# A nanobody against a Microbacterium antitoxin domain, residue by residue

Target sequence: MIAGEQEILRTADSRALVGRLIEVLGPTLVSTLAGSTDTHAAMTWATPDGPKPNMEALTRLRCAADAWRAISEVEGDDIARAWFIGGNSWLSEDAPVTAIREGRFTEVTTAVTACVEDTFSG

Starting nanobody (VHH): EVQLVESGGGLVQPGGSLRLSCAASGYTFSTYTMGWYRQAPGKGREFVAAIFRSGSPHYADSVKGRFTISRDNSKNTVYLQMNSLRAEDTAVYYCAATNYDPGPEHYWGQGTQVTVSS

Predicted structure:
């Protein structure tokens, strides 16, 4: 992980995290990843001077951000985006978005590692 | 310093149309996400539409299909085309510019009044 990106993840304003995720994943998927039932939650959190996500949502979004960075670096943006919504054998055929909503972060990390290692071994 | 100036507001009948403009100065327009927000009397400011630096537009459900956001980077201007206006669209409309890079920053315009007579 690049030092600047590590710093952003540790100290970044929740608005910055959400806004950057919207740019690469779109607001509907970001709202869904956060565990929200409101498809507008991400845009609300990205709003200047607007409300912030709660700690559970923020935890989910940090997991998503870590996965995005790891996969996009080796596979590119399109594959990384698609990865979140496709069934995944490391997640019992659930999509990563479902696993993140369910708080299965260790399983998600394992699935990300598997994706990245396949790219390097291939 | 970033300055945003909204224009195009006014009085319109229900079902009518208006086009809002927001002219930006003092920054590199293409690196900012541009958005429109509105505030009715006695209510909080709510999201209407945003267009990200990629050109990707996003809308609140209440305006989707009726409003269109666009940007013209050569003129440093963002637009909001508002069609099929309703009384509940009455508000002061604010333009905002947001940079989501490290140390996020944002700027607000002064607002332009849109009144839809019922």
């Amino acid at each position: 992980m690049i030092a600047g990106e590590q710093e952003i993840l540790r100290t970044a304003d929740s608005r910055a995290l959400v806004g950057r995720l919207i740019e690469v994943l779109g607001p509907t998927l970001v709202s869904t990843l956060a565990g929200s039932t409101d498809t507008h939650a991400a845009m609300t959190w990205a709003t200047p001077d607007g409300p912030k996500p709660n700690m559970e949502a923020l935890t989910r979004l940090r997991c998503a951000a870590d996965a995005w960075r790891a996969i996009s670096e080796v596979e590119g943006d399109d594959i990384a985006r698609a990865w979140f919504i496709g069934g995944n054998s490391w997640l019992s055929e659930d999509a990563p978005v479902t696993a993140i909503r369910e708080g299965r972060f260790t399983e998600v990390t394992t699935a990300v590692t598997a994706c990245v290692e396949d790219t390097f071994s291939g | 310093e970033v300055q945003l100036v909204e224009s195009g507001g006014g009085l319109v009948q229900p079902g009518g149309s208006l086009r809002l403009s927001c002219a930006a100065s003092g920054y590199t327009f293409s690196t900012y996400t541009m958005g429109w927000y509105r505030q009715a009397p006695g209510k909080g400011r709510e999201f209407v539409a945003a267009i990200f630096r990629s050109g990707s537009p996003h809308y609140a459900d209440s305006v989707k299909g009726r409003f269109t956001i666009s940007r013209d980077n050569s003129k440093n201007t963002v637009y909001l085309q508002m069609n099929s206006l309703r009384a509940e669209d009455t508000a002061v409309y604010y333009c905002a510019a947001t940079n989501y890079d490290p140390g996020p920053e944002h700027y607000w315009g002064q607002g332009t009044q849109v009144t839809v007579s019922s």

The target was an antitoxin Xre/MbcA/ParS-like toxin-binding domain-containing protein from an unclassified Microbacterium. Its site combined a helical face running from Arg15 to Glu23, further helical residues at Pro27, His40 and Met43, and a loop from Ala46 to Asp49. The nanobody's CDR2 sat near the target's Glu23 and Met43, CDR3 spanned the helical face and the loop, and framework residues met the loop, His40 and Met43.

All structures here were computational predictions, and the outcomes came from evaluating their interfaces, with nothing measured experimentally. Numbering is sequential along each chain and follows no antibody scheme.

## CDR2 on the helix and CDR3 on the loop

The first candidate carried F52E in CDR2, where the binder's Phe52 had rested against the target's Ile22, Glu23 and Met43. Predicted binding was greatly reduced from that of the starting design. No reliable pose emerged, but glutamate plausibly removed a nonpolar surface while bringing a negative charge near Glu23.

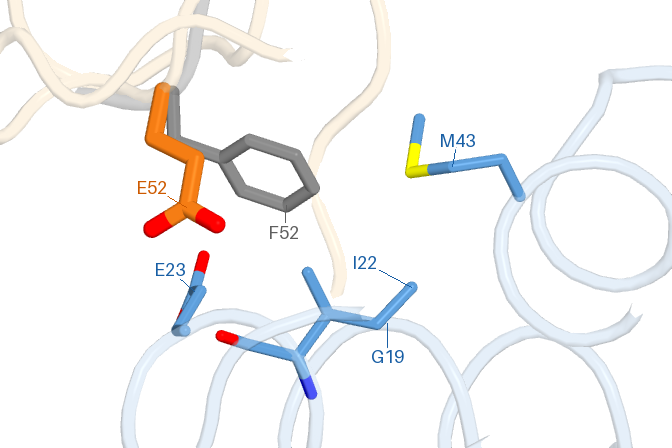
F52E is laid onto the earlier pose, with the old side chain gray, the new one orange, and target residues Gly19, Ile22, Glu23 and Met43 blue. Only one of the repeated predictions is pictured each time, with dashes for its possible hydrogen bonds; the description keeps to bonds found in a majority of the models.

H106M replaced a CDR3 histidine that lay against the target's Pro48 and Asp49 and hydrogen-bonded to the latter. It was predicted to be strongly deleterious, and the starting design remained the running best. The binding geometry was uncertain, although methionine's inability to donate that hydrogen bond may have contributed.

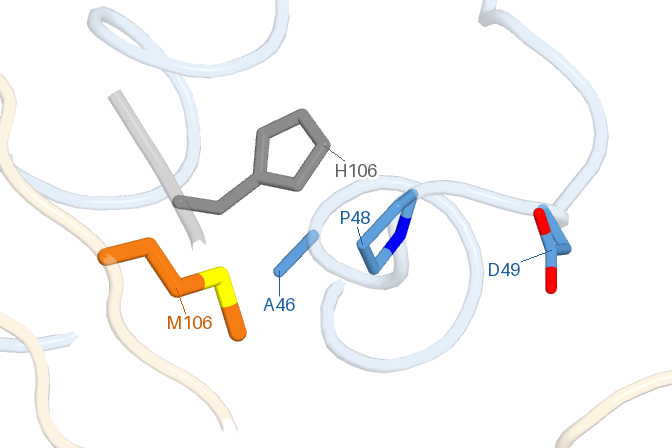
H106M is shown with target residues Ala46, Pro48 and Asp49.

## The middle of CDR3

The next candidate combined T98V, G103N and P104T. The binder's Thr98 had only grazed the target's Pro48, Gly103 had no consistent partner, and Pro104 had leaned on the target's Asp13 and Ala16. Together the replacements were predicted to be beneficial, and all three entered the running best.

Val98 now sat against the target's Pro48, and Asn103 against its Asp13. Thr104 hydrogen-bonded to Asp13 through both backbone and side chain, touched the target's Arg15 and bonded to the backbone of its Ala16. The binder's Asp101 also gained contact with the target's Arg20. Closer packing and added hydrogen bonds could both have helped, but no single replacement could be credited.

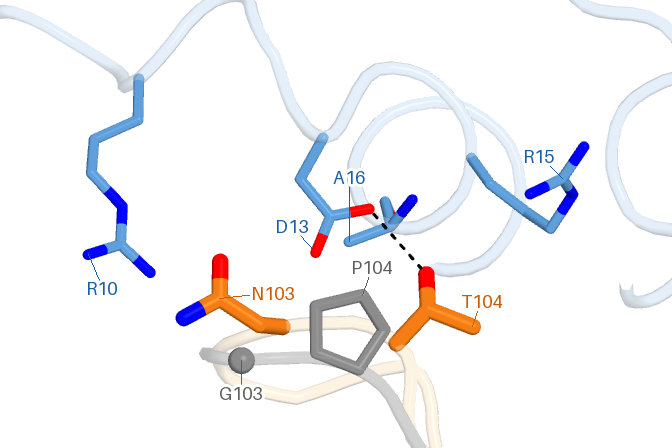
P104T and G103N are shown with target residues Arg10, Asp13, Arg15 and Ala16.

T104Y then exchanged the new threonine, with its hydrogen bonds to the target's Asp13 and Ala16 and its contact with Arg15. Predicted affinity rose, making this candidate the running best. Tyr104 lay against Arg15 and Ala16 without those bonds, and the binder's Asp101 lost its packing and a salt bridge with the target's Arg20. A broad ring over alanine and the long arginine side chain may have been worth more than polar contacts that must compete with water.

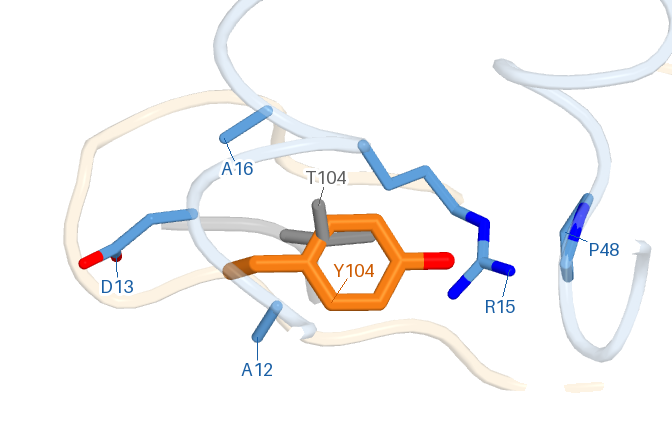
T104Y is shown with target residues Ala12, Asp13, Arg15, Ala16 and Pro48.

D101E lengthened the binder's Asp101, which by then only brushed the target's Ala16 and Arg20. The candidate underperformed the running best in silico and was dropped. Glu101 reached Arg20 but also approached the target's Glu23, so repulsion between the acids probably outweighed the added contact.

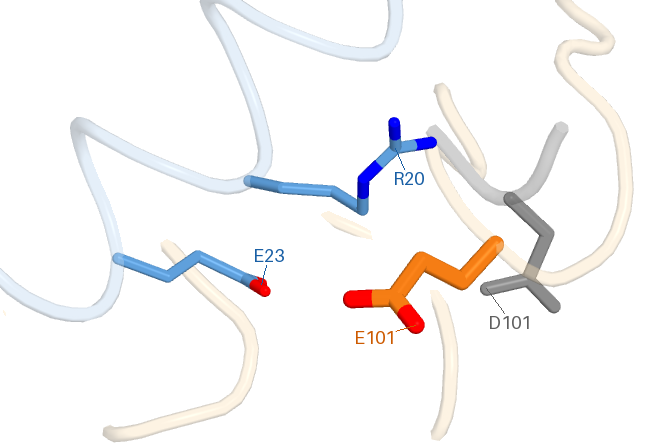
D101E is shown with target residues Arg20 and Glu23.

Y104M put a flexible chain in place of the ring that covered the target's Arg15 and Ala16. Predicted affinity fell sharply, and the tyrosine was kept. Met104 found no lasting contact, and the binder's Tyr100 lost its hydrogen bond to the backbone of the target's Ala46. This suggested that the residue at 104 also influenced how the rest of CDR3 sat.

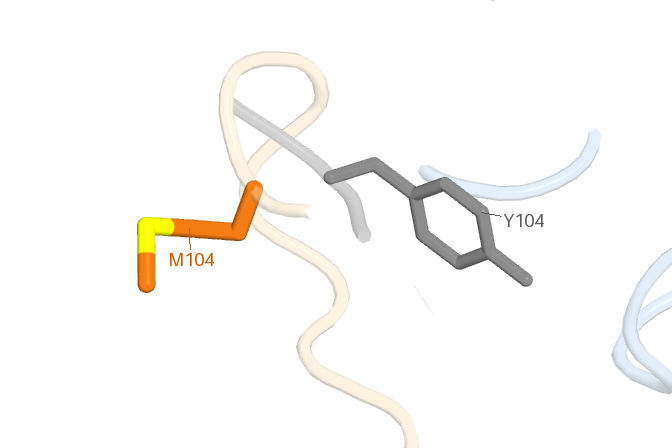
Y104M is shown with the old binder laid onto the new pose and no target residue near enough to draw.

Another candidate brought together F52L, A96V and Y104F. In the running best, Phe52 touched the target's Gly19, Ile22 and Glu23, Ala96 skimmed its Pro48, and Tyr104 covered its Arg15 and Ala16. The set was predicted to be very harmful, and none of it was carried forward.

Leu52 scarcely reached Ile22, whereas Val96 met Pro48, and Phe104 kept the tyrosine's partners and added Pro48. The binder's Tyr37 gained a hydrogen bond to the target's Thr47. However, its Tyr100 left Arg15, and its His106 and Trp108 lost their bonds to the target's Asp49. Those losses apparently outweighed the gains, though the responsible replacement could not be singled out.

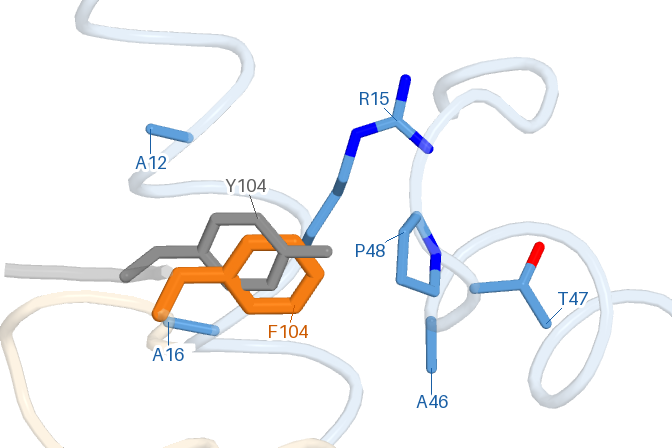
Y104F is shown with target residues Ala12, Arg15, Ala16, Ala46, Thr47 and Pro48.

## Between the helix and the loop

Y100K altered a CDR3 residue that spanned both parts of the site. Tyr100 lay against the target's Arg15, Ala16, Gly19 and Ala46, hydrogen-bonded to the Ala46 backbone, and used its own backbone to bond with the target's Arg20. With lysine, predicted binding was far below that of the running best. The complex could not be modelled with confidence, but a thin, charged chain was presumably a poor substitute for a flat ring.

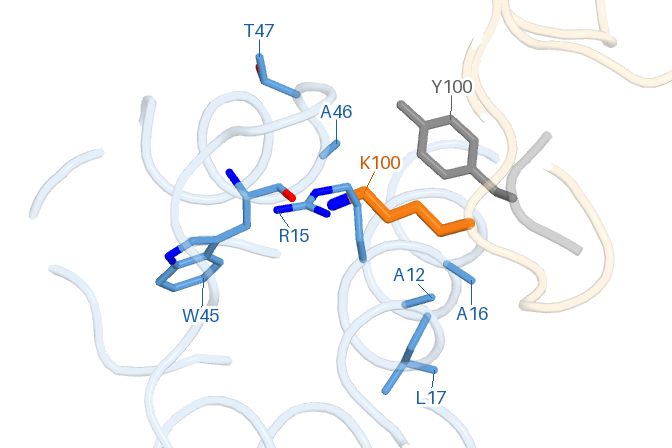
Y100K is laid onto the earlier pose, among target residues including Arg15, Ala16, Trp45 and Ala46.

Y100W placed a larger ring in the same spot between the target's helix and Ala46. This candidate underperformed by a wide margin in silico. Trp100 still touched the target's Arg15, Gly19 and Ala46 and formed a hydrogen bond to its Glu23. The bonds to Ala46 and Arg20 were gone, however, and neither Trp100 nor the binder's Tyr104 rested on the target's Ala16. The bulkier ring probably could not adopt the tyrosine's position.

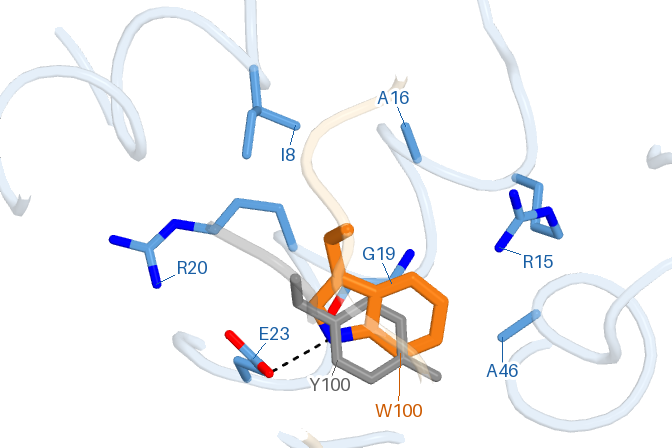
Y100W is shown with target residues including Arg15, Gly19, Glu23 and Ala46.

Y100F removed only the hydroxyl through which Tyr100 bonded to the target's Ala46 backbone. It was predicted to be strongly deleterious, so Tyr100 stayed. Phe100 retained the target's Ala16, Gly19 and Ala46 as neighbours, along with the backbone bond to Arg20, but lost the Ala46 bond and the Arg15 contact. The binder's His106 also stopped bonding to the target's Asp49. The hydroxyl therefore seemed to help hold CDR3 in register with the target loop.

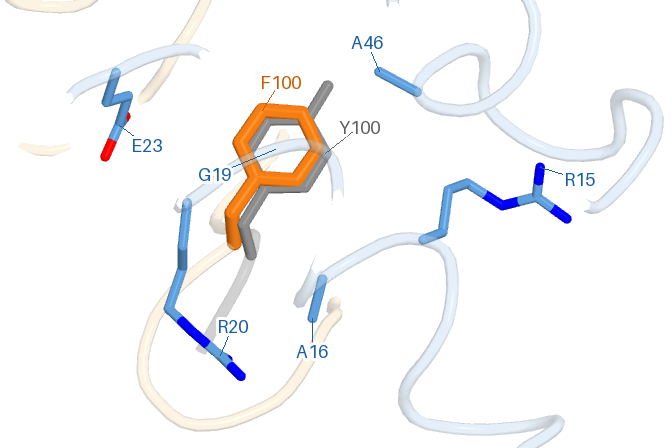
Y100F is shown with target residues Arg15, Ala16, Gly19, Arg20, Glu23 and Ala46.

## Around the target's Asp49 and Ile22

H106K replaced the histidine that touched the target's Pro48 and hydrogen-bonded to its Asp49. Predicted affinity fell steeply relative to the running best. Lys106 contacted both residues and even formed a salt bridge with Asp49, so its own contacts did not explain the result. The cost may have arisen across the site, where the binder's Tyr100 came off the target's Arg15 and its Tyr104 came off Ala16.

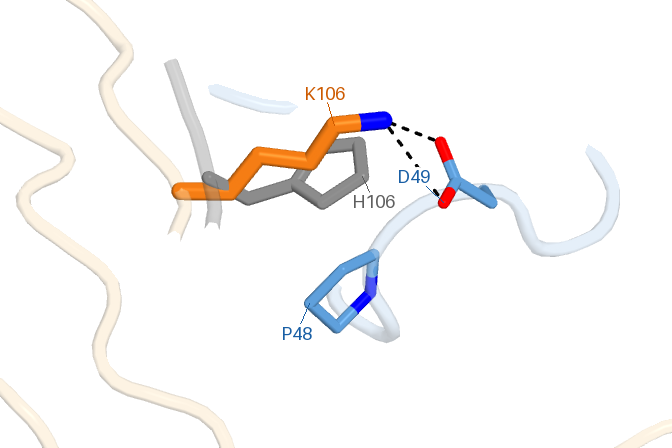
H106K is shown with target residues Pro48 and Asp49.

F52A trimmed away the CDR2 ring that covered the target's Gly19, Ile22 and Glu23. The replacement was predicted to be highly harmful and was not kept. Ala52 made no persistent contact, and the nanobody shifted. Its Tyr100 met the target's Glu23 and lost the Ala46 bond, its Asp101 met the target's Ile8, and both Tyr100 and Tyr104 left the target's Arg15. Since alanine added no charge, loss of the ring's packing was a likely explanation shared with F52E.

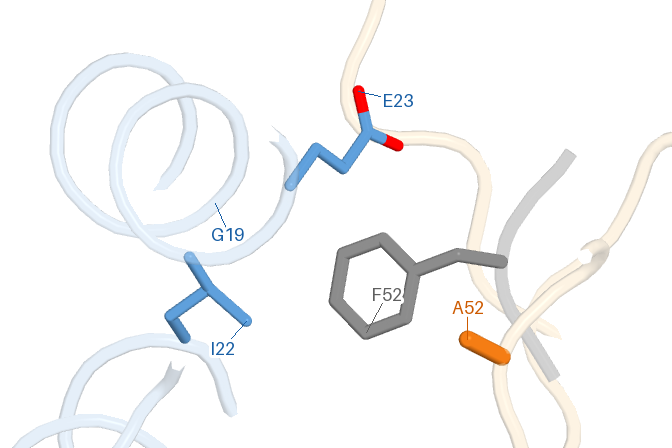
F52A is shown with target residues Gly19, Ile22 and Glu23.

H106N put a smaller polar group where histidine had engaged the target's Pro48 and Asp49. Predicted binding was much reduced, leaving the running best unchanged. Asn106 made only glancing contact with the target's Arg15 and Pro48. The pose shifted with the same gains and losses elsewhere as in F52A, plus a salt bridge from the binder's Arg53 to the target's Glu5. Taken with methionine and lysine, this suggested that the position needed histidine's shape and reach as well as a hydrogen-bond donor.

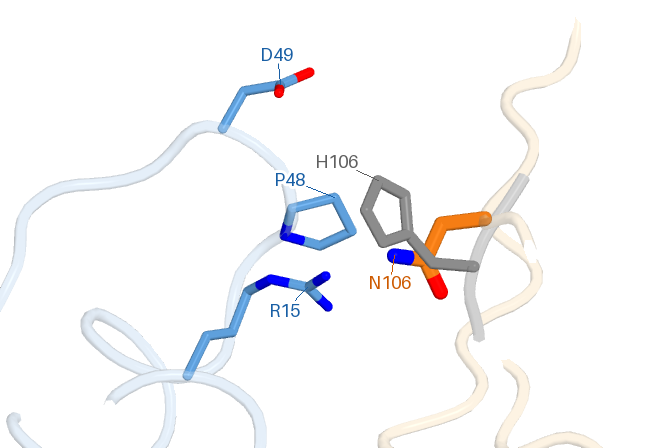
H106N is shown with target residues Arg15, Pro48 and Asp49.

## Across the helical face and the target's Pro48

F52L, V98A and Y100W were then combined. Phe52 had covered the target's Gly19, Ile22 and Glu23, Val98 had touched its Pro48, and Tyr100 had linked its helix to Ala46. The candidate greatly underperformed the running best in silico. It gave no trustworthy pose from which to read contacts. Y100W had been costly alone, so the effects of the two smaller side chains remained unresolved.

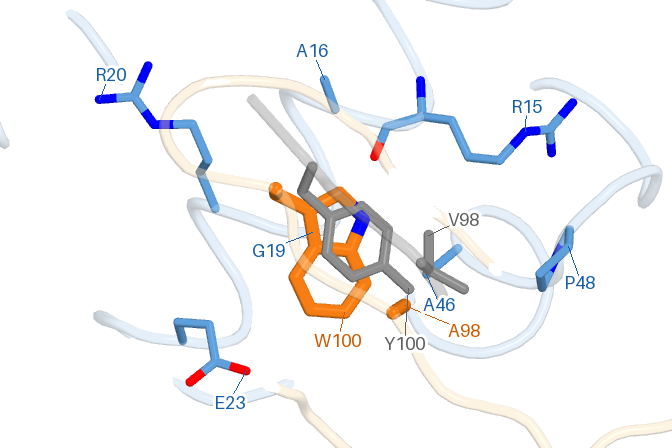
Y100W and V98A are shown with target residues including Arg15, Gly19, Ala46 and Pro48.

N99G, D101G and Y104I came together within CDR3. Asn99 had no regular target partner, Asp101 lightly touched the target's Ala16 and Arg20, and Tyr104 rested on its Arg15 and Ala16. A large fall in predicted affinity followed, and the set was discarded. The nanobody could not be placed reliably. The glycines may have loosened CDR3 while isoleucine removed a flat contact surface, but these effects were not separated.

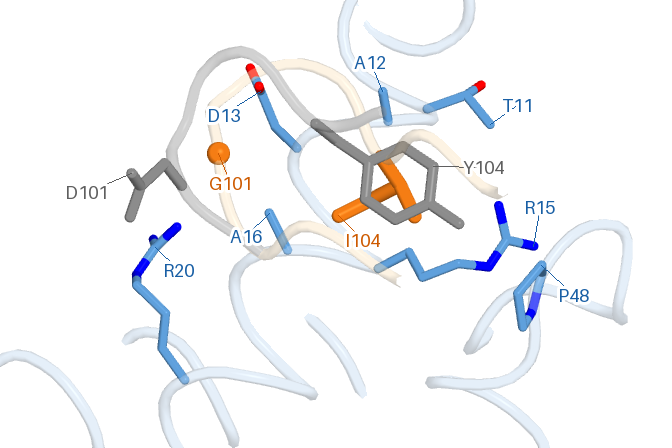
Y104I and D101G are laid onto the earlier pose, with target residues including Asp13, Arg15, Ala16 and Arg20.

F52Y, V98L and Y100H changed, respectively, the ring beside the target's Ile22, the valine on its Pro48 and the tyrosine bonded to its Ala46. The combination was predicted to be severely deleterious and was not adopted. No dependable arrangement was found. Histidine may have been too short to reproduce the Tyr100 bond, though crowding from either enlarged side chain was also possible.

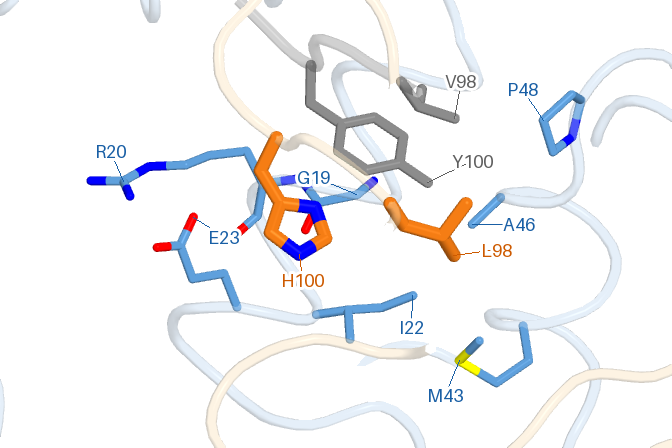
Y100H and V98L are shown with target residues including Gly19, Glu23, Ala46 and Pro48.

Y104L substituted a branched, nonpolar side chain for the ring on the target's Arg15 and Ala16. Predicted binding was sharply reduced, and the running best stood. Like methionine, Leu104 held no stable contact, and the binder's Tyr100 lost its bond to the target's Ala46 backbone. Hydrophobicity alone appeared insufficient: threonine had engaged this patch through hydrogen bonds and tyrosine through its ring, whereas leucine and methionine did neither.

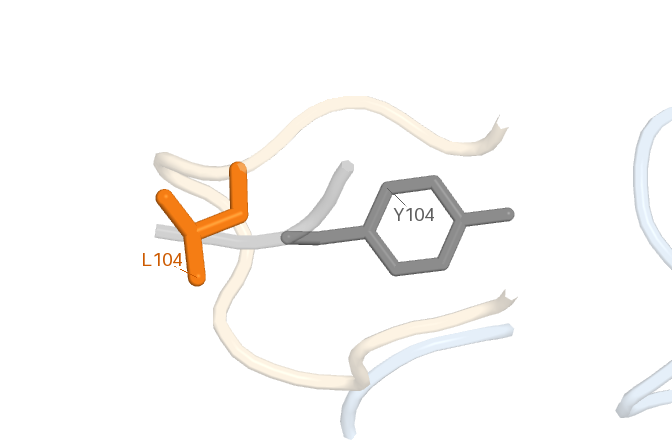
Y104L is shown with the old binder laid onto the new pose and no target residue close enough to appear.

## The whole interface

The best design overall came from the T104Y candidate and differed from the start by T98V, G103N and P104Y. It outperformed the starting nanobody in silico, and its interface was predicted with moderate confidence.

Final sequence: EVQLVESGGGLVQPGGSLRLSCAASGYTFSTYTMGWYRQAPGKGREFVAAIFRSGSPHYADSVKGRFTISRDNSKNTVYLQMNSLRAEDTAVYYCAAVNYDPNYEHYWGQGTQVTVSS

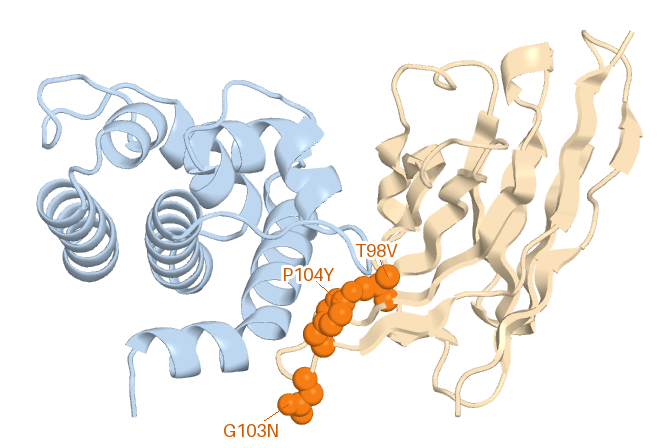
The final complex is shown with the target pale blue, the binder pale orange, and side chains that differ from the start as orange spheres.

The predictions favored a binder with closely fitted rings at four positions. Phe52 supplied a nonpolar face for the target's Gly19, Ile22 and Glu23. Tyr100 joined the target's helix to its loop, apparently needing both ring and hydroxyl. Tyr104 covered the target's Arg15 and Ala16, although the value of its hydroxyl was never tested alone. His106 rested on the target's Pro48 while hydrogen-bonding to its Asp49.

Around these, the binder's Val98 offered a small nonpolar contact to Pro48, but it and Asn103 were supported only as part of a combination. Several other binder residues contributed contacts without ever being varied: Tyr37 and Trp108 on the target loop, Phe47 and His58 on the target's Met43, Asp61 on its His40, and Arg53 in a salt bridge with its Glu23.

The predictions disfavored removing the ring at binder position 52, exchanging Tyr100 even for another aromatic, using methionine or leucine at 104, and extending an acid toward the target's Glu23. They also disfavored trading His106 for a lysine salt bridge. What they favored was a nanobody that held the helical face and the loop at once, with the bond from its Tyr100 to the target's Ala46 backbone intact.